# Mutations in a minibinder against an Echinicola DUF937 protein

The starting design was a 66-residue minibinder with an N-terminal loop and two main helices, set against a DUF937 domain-containing protein from Echinicola, possibly a single domain of it. All structures and outcomes came from prediction, and binding was never measured.

Target sequence: MINEILKNVGPEVISKITGQFGLSEEQASKAVDTTQESLTATATKEAAGGNIDGLLNMINQGSGAAGGSMFQKFAGNLASDYISKLGISEGIAQQISNFVLPLVLDKIMGQTGGNAGKGDLMKLIGGSAGDILKGKAGDMLGGLGNMFK

Starting binder: NFLPYPEGIFTAETARELRRVRRELLRKRRSYGRMSRRRQEKYREAMNLINLFLDVYEEEERRRNQ

Predicted structure:
Amino acid sequence: MINEILKNVGPEVISKITGQFGLSEEQASKAVDTTQESLTATATKEAAGGNIDGLLNMINQGSGAAGGSMFQKFAGNLASDYISKLGISEGIAQQISNFVLPLVLDKIMGQTGGNAGKGDLMKLIGGSAGDILKGKAGDMLGGLGNMFK
Amino acid sequence: NFLPYPEGIFTAETARELRRVRRELLRKRRSYGRMSRRRQEKYREAMNLINLFLDVYEEEERRRNQ
Repeated sequence: MINEILKNVGPEVISKITGQFGLSEEQASKAVDTTQESLTATATKEAAGGNIDGLLNMINQGSGAAGGSMFQKFAGNLASDYISKLGISEGIAQQISNFVLPLVLDKIMGQTGGNAGKGDLMKLIGGSAGDILKGKAGDMLGGLGNMFK
Repeated sequence: NFLPYPEGIFTAETARELRRVRRELLRKRRSYGRMSRRRQEKYREAMNLINLFLDVYEEEERRRNQ
């Protein structure tokens, strides 16, 4: 789902990154991939932290979520990932993050009709959610077994 | 890659396994207060993701049975 959204907004992101922020097309292409990875990771972490309502509120607001605490978590993580993956300055990374994230959120809101539920969130976290859950549960059970028997 | 939709993983087998794991975690709930902060976090994370998956799976199952 996020990958499909990034395919739709990717050309606009690449054009703005190369034209306005002066990055190479290679850096812009990496930025699109980095966006997918960063948003998926942050969404999974927040869902695991129990912040389902906050996630749903953000994706149902689209770009109107800007300035909220959940938006700032996503934007901050995205900027940090841009710095590490693209080797760009914090200032440029923050500008790109604040440009890209509202675009992605507006597309998600448009595709969900502004009425996203838990099923839509599972689509955003991705197809390996079952494998991730088995891994996390296995870690928890293995770490707890000897402690409590 | 986000595109593989989890519908391929919404199987009765996966749901049975996650229900089994949830039962085991619930048995260990009495020991939660004695866990380290890191283990408490992992416990909450596992329970939150399992409950999310099973909530979605059970809603989809009810929809099919209408």

The binder's loop rested on target Lys123, and its first helix reached target Leu133, Leu141 and Phe148. Its second helix made most of the contacts: Leu49 lay on target Ala47 and Ala48, Phe53 covered target Met122 and Leu133, and Asp55 formed a salt bridge with target Lys118.

Each variant was built on the best design so far and compared with it. Mutations were carried forward only where stated.

## T14Y and S31H

T14Y and S31H were made together, and the predicted outcome for binding was a large improvement. Binder Thr14 had only grazed target Lys134, whereas tyrosine packed against target Phe148, a natural partner for an aromatic ring. Binder position 31 made no lasting contact with either side chain. The pose shifted, and binder Lys42 gained a salt bridge to target Asp139. Tyrosine seemed the likelier cause, though neither mutation was tested alone. Both were carried forward.

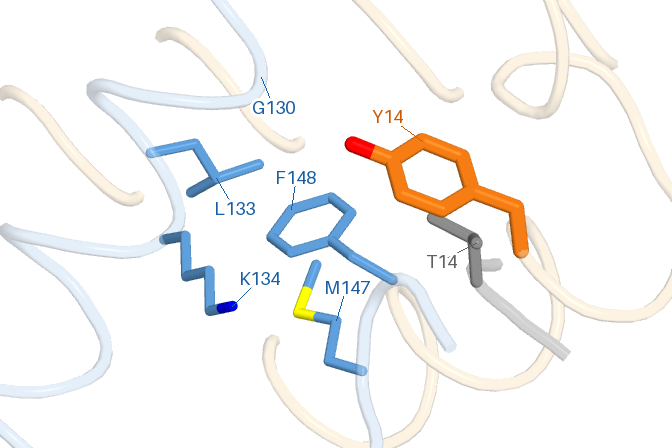
T14Y beside target Lys134 and Phe148, with the old side chain gray, the new one orange and target residues blue. The close-ups each come from a single predicted structure, whose polar contacts are dashed; only those that persist from model to model count as bonds in the text.

## Y14L and K28A

Probably, Y14L with K28A left the binder holding the target far less tightly. Binder position 14 moved from target Phe148 to Lys134. Binder Lys28 had lain along target Met140 and Leu141, while alanine met Phe148 in a shifted pose that lacked the salt bridge to target Asp139. Either shortened side chain could have been responsible.

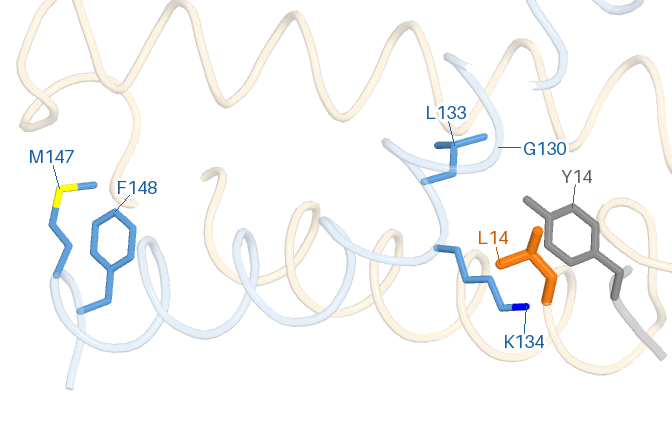
Y14L with target Lys134 and Phe148.

## E24R

E24R was computed against the best design so far and came out positive for binding. Like the glutamate, binder Arg24 packed on target Leu141, but it also hydrogen-bonded to that residue's backbone. Arginine can donate to a carbonyl oxygen and glutamate cannot, which may explain the gain. E24R was carried forward, joining T14Y and S31H.

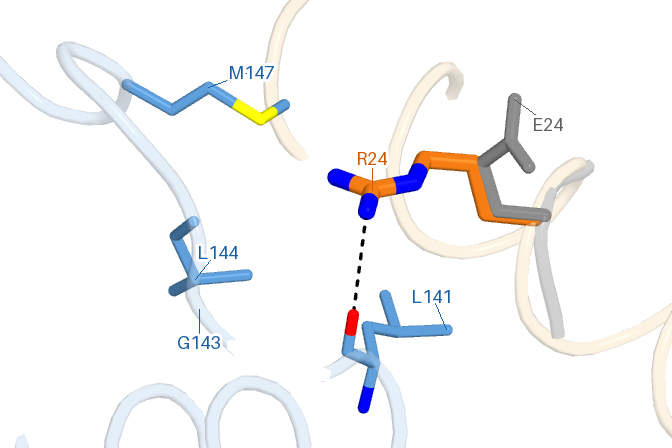
E24R with target Leu141, Gly143 and Leu144.

## E17F and M35H

E17F and M35H were introduced, and the predicted result was a decline in binding. Binder Phe17 kept the glutamate's contacts with target Met147 and Phe148 and added Leu144, but binder Leu18 and Val21 lost Phe148. Binder His35 gave up methionine's nonpolar contact with target Met140. The ring may have displaced its neighbors, though the two effects could not be separated.

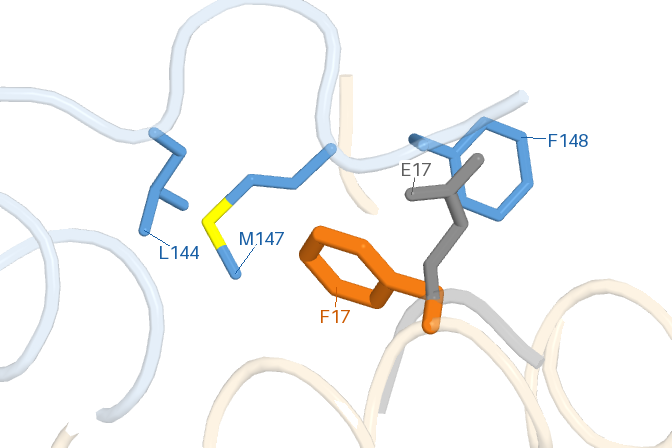
E17F with target Leu144, Met147 and Phe148.

## P6L

P6L probably left the binder gripping much more weakly. Binder Pro6 had packed on target Gly126, while leucine only brushed target Met122. The pose moved, and binder Phe2 and Tyr5 lost target Gln111 and Gly119, respectively. Proline restricts the backbone and may have held the loop in shape.

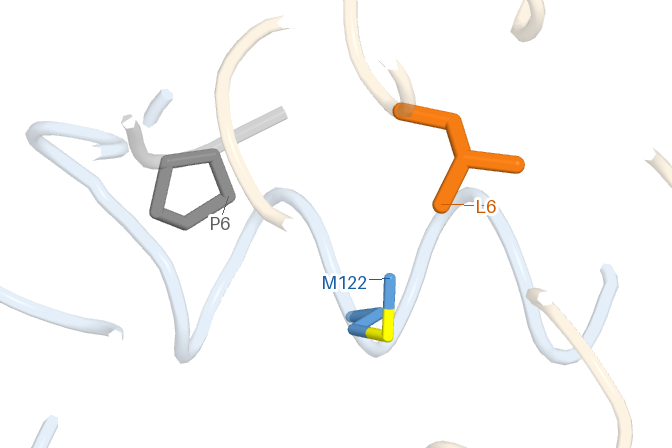
P6L near target Met122, with the old binder laid onto the new pose.

## K42F and F53G

Computed against the best design so far, K42F with F53G was strongly negative for binding. Binder Phe42 lost lysine's salt bridge to target Asp139. Binder Phe53 had spanned target Met122, Gly126, Ala129, Gly130 and Leu133, where small residues leave room for a ring between larger nonpolar ones. Glycine hardly reached even Met122, presumably leaving that space empty.

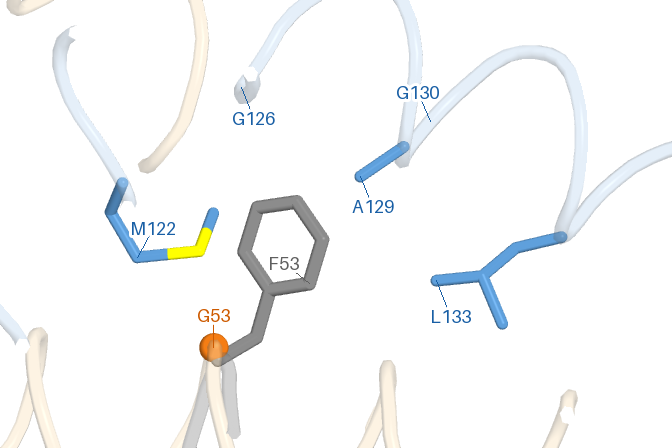
F53G with target Met122, Gly126, Ala129, Gly130 and Leu133.

## A46V and F53Y

With A46V and F53Y, the predicted outcome was a large decline in binding. Binder Val46 kept target Lys136 and added Ala137, but binder Tyr53 retained only target Met122. The hydroxyl may have fitted poorly on this nonpolar surface, or the bulkier valine may have displaced the helix.

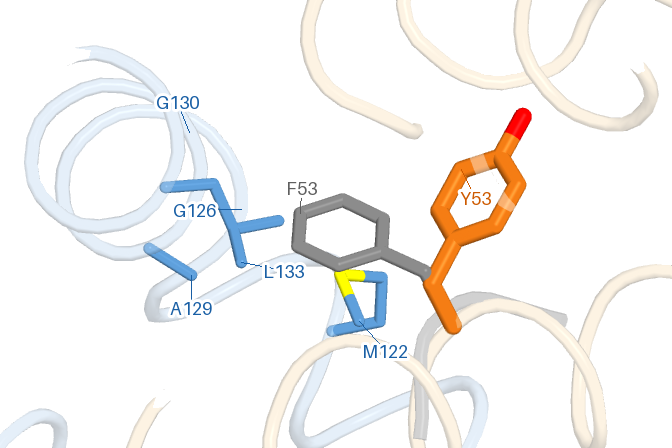
F53Y with target Met122, Gly126 and Leu133.

## P4D and F53L

P4D with F53L probably made binding far weaker. Binder Pro4 had been just within reach of target Lys123, and aspartate found no stable partner. Binder Leu53 held only target Met122, suggesting that a nonpolar side chain without the ring's breadth was insufficient, although P4D may have contributed.

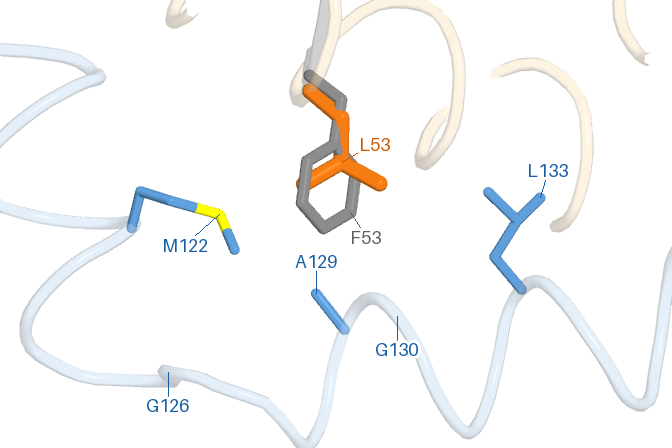
F53L with target Met122, Ala129 and Leu133.

## V21Y

The computed effect of V21Y on binding was negative. Binder Val21 had nestled against target Met147 and Phe148, whereas tyrosine merely skimmed target Leu141. Binder Tyr14 and Glu17 also lost contacts with that end of the target, so the ring was probably too bulky for the cluster.

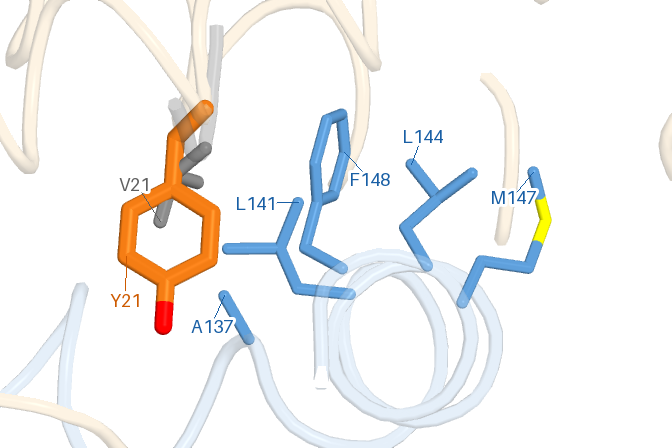
V21Y with target Leu141, Met147 and Phe148.

## F2Y and F53N

F2Y and F53N were combined, and predicted binding declined sharply. Binder Phe2 had rested on target Gln111 and Thr112, but tyrosine settled nowhere. Binder Asn53, small and polar, kept only target Met122. Either loss could have mattered.

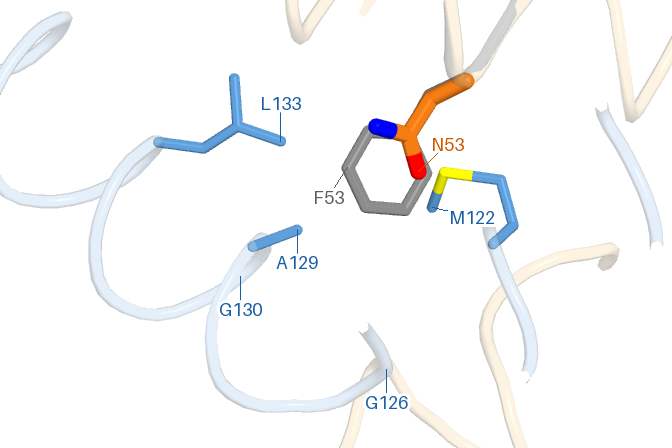
F53N with target Met122, Gly130 and Leu133.

## K42F

K42F alone probably left the binder attached less tightly. Binder Phe42 still packed on target Lys136, Asp139 and Met140 but could not form the salt bridge, pointing to the value of lysine's charge. The decline was smaller than with F53G included, which suggested that removing the binder's Phe53 had carried its own cost.

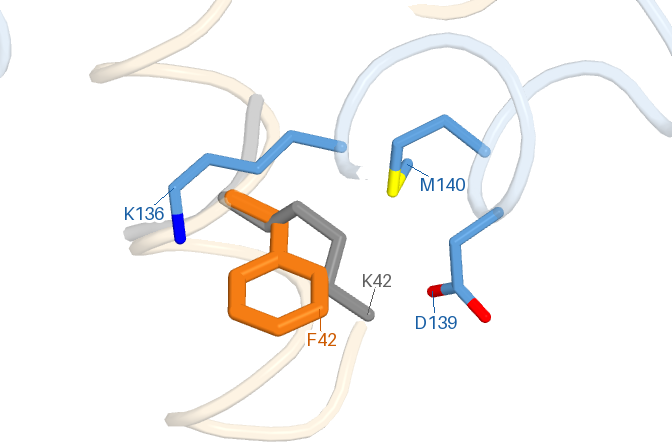
K42F with target Lys136, Asp139 and Met140.

## R20V and F53K

R20V with F53K was computed to be strongly negative for binding. Binder Val20 lost arginine's contact with target Met147. Binder Lys53 reached target Met122 and Ala129 but not the rest of the patch, and the pose shifted. A flexible, charged chain seemed ill suited there, though its share of the decline was unknown.

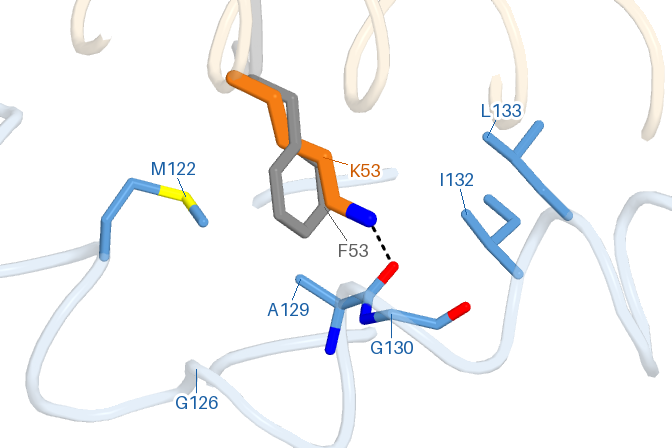
F53K with target Met122, Ala129 and Leu133.

## P4Y

P4Y was made, and the predicted outcome was a decline in binding. Binder Tyr4 traded proline's faint contact with target Lys123 for an equally faint one with Gly127. The pose shifted, and binder Phe2, Tyr5 and Pro6 each lost a target contact, suggesting that Pro4 had organized the loop.

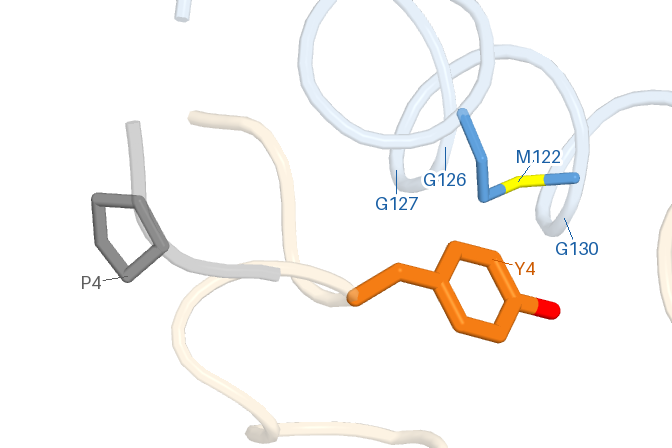
P4Y near target Gly126 and Gly127, with the old binder laid onto the new pose.

## E45H

E45H probably loosened the binder's hold. Binder His45 kept the packing on target Ala48 and Lys136, but a hydrogen bond replaced the salt bridge to Lys136. Histidine is mostly uncharged and was likely a poorer partner for lysine than glutamate.

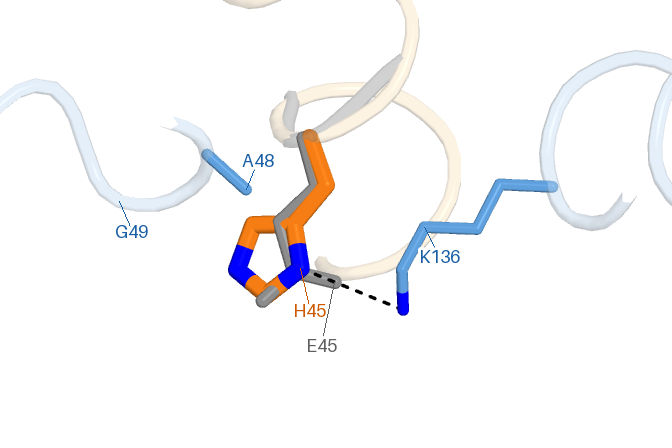
E45H with target Ala48 and Lys136.

## L49S

Computed against the best design so far, L49S was heavily negative for binding. Binder Leu49 had bridged target Ala47 and Ala48 on one helix and Ile132 and Leu133 on another. With serine, the complex could not be placed reliably, so its contacts were unknown. A small polar side chain presumably could not fill this hydrophobic site.

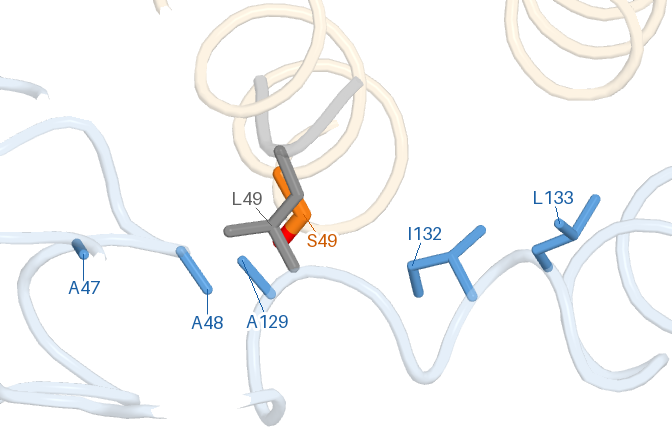
L49S with target Ala47, Ala48, Ile132 and Leu133.

## P4I

For P4I, the predicted outcome was a decline in binding. Binder Ile4 lost proline's marginal contact with target Lys123, and binder Phe2, Tyr5 and Pro6 lost the same contacts as with P4Y. All the replacements tried here removed proline's backbone restraint, the likeliest common explanation.

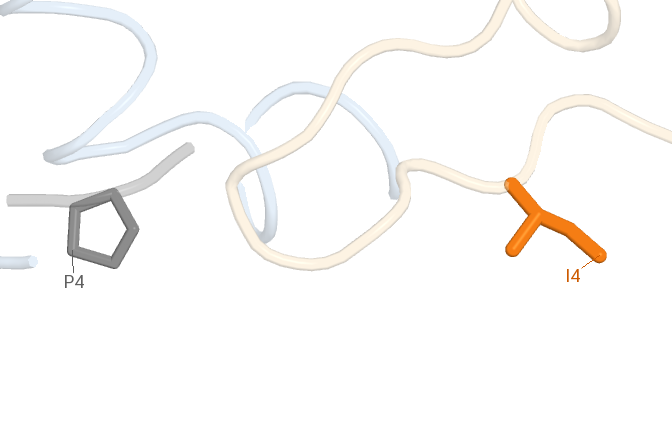
P4I, with the old binder laid onto the new pose and no target residue near enough to draw.

## Y5M and N48Y

Y5M with N48Y probably left the binder far more loosely bound. Binder Tyr5 had packed on target Gly119 and Lys123, while methionine scarcely met Lys123. Binder Tyr48 exchanged asparagine's hydrogen bond to the backbone of target Ala48 for packing on target Ala47, Gly50 and Ile52. The pose shifted, and the new contacts apparently did not offset those lost.

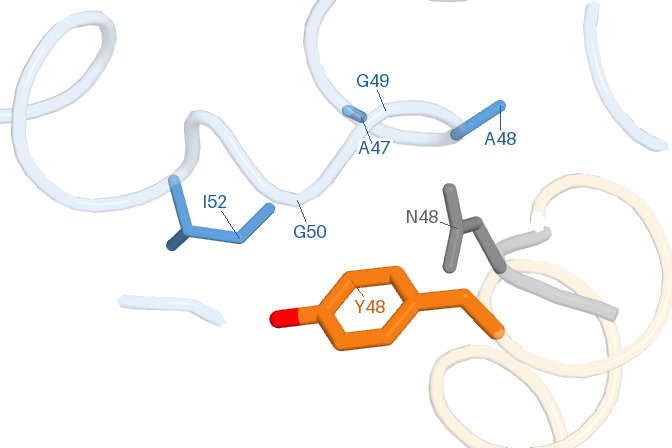
N48Y with target Ala47, Ala48, Gly50 and Ile52.

## F2S and L49Y

F2S with L49Y came out strongly negative for computed binding. Binder Ser2 lost the ring's packing on target Gln111 and Thr112. Binder Tyr49 lay on target Ala129 and Leu133 but no longer reached Ala47, Ala48 or Ile132. Its shape may have prevented it from bridging the target's helices, though F2S could also have contributed.

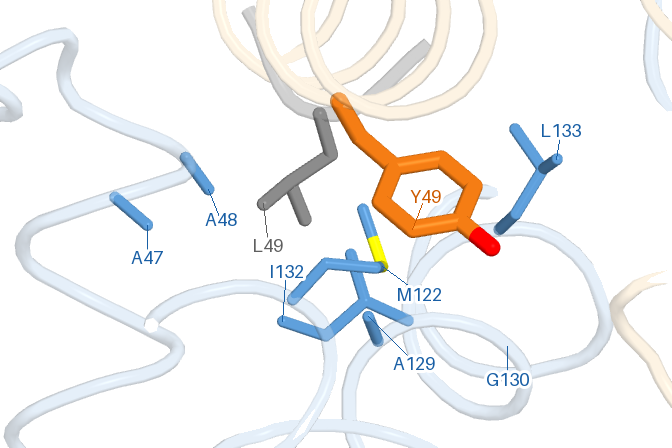
L49Y with target Ala47, Ala48, Ala129 and Leu133.

## L49Y and F53Q

L49Y and F53Q were paired, and the predicted result was a large decline in binding. No dependable pose emerged, so new contacts could not be read. Both mutations put polar groups where binder Leu49 and Phe53 had covered the nonpolar surface around target Leu133, a plausible cause.

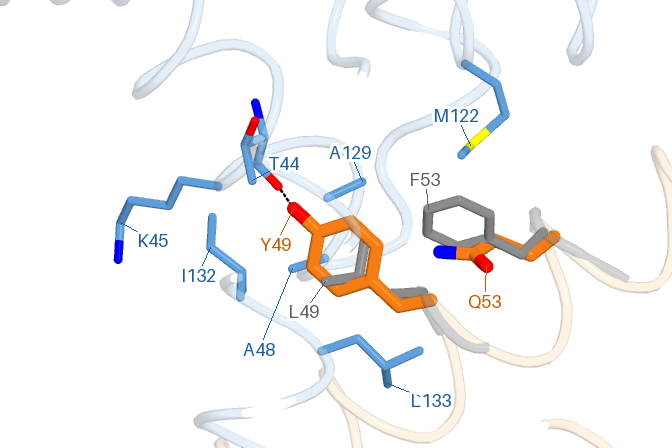
L49Y and F53Q with target Ala48, Met122, Ile132 and Leu133.

## The final design

The best design overall carried T14Y, S31H and E24R. It was predicted to bind far better than the starting design, with a confidently modelled interface.

Final binder: NFLPYPEGIFTAEYARELRRVRRRLLRKRRHYGRMSRRRQEKYREAMNLINLFLDVYEEEERRRNQ

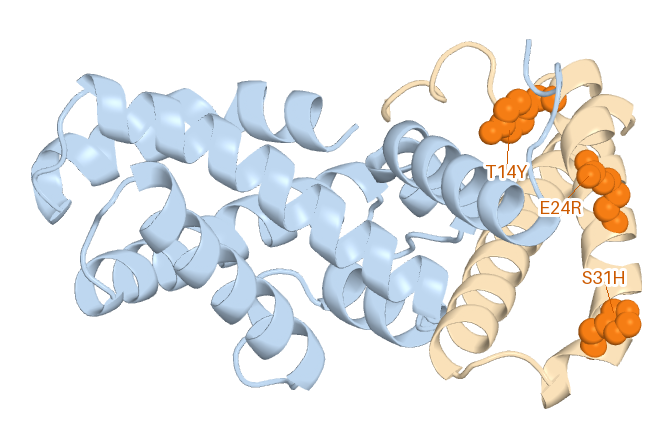
The final complex, with the target pale blue, the binder pale orange and side chains that differ from the start as orange spheres.

## What the target wants from a binder

The predictions favored a hydrophobic center, with binder Leu49 bridging target Ala48 and Ile132 and binder Phe53 spanning target Met122 to Leu133. Smaller or more polar replacements were disfavored, although Phe53 was only ever changed alongside another position.

On the binder's first helix, they favored a compact nonpolar residue at 21, arginine at 24 to bond with the backbone of target Leu141, and probably an aromatic ring at 14 against target Phe148. They also favored complementary charges, with binder Lys42 facing target Asp139 and binder Glu45 facing target Lys136, and prolines at binder positions 4 and 6, apparently to shape the loop.

The changes to avoid, by these predictions, were removing those charges or prolines, crowding binder position 21, and shrinking the hydrophobic center or making it polar.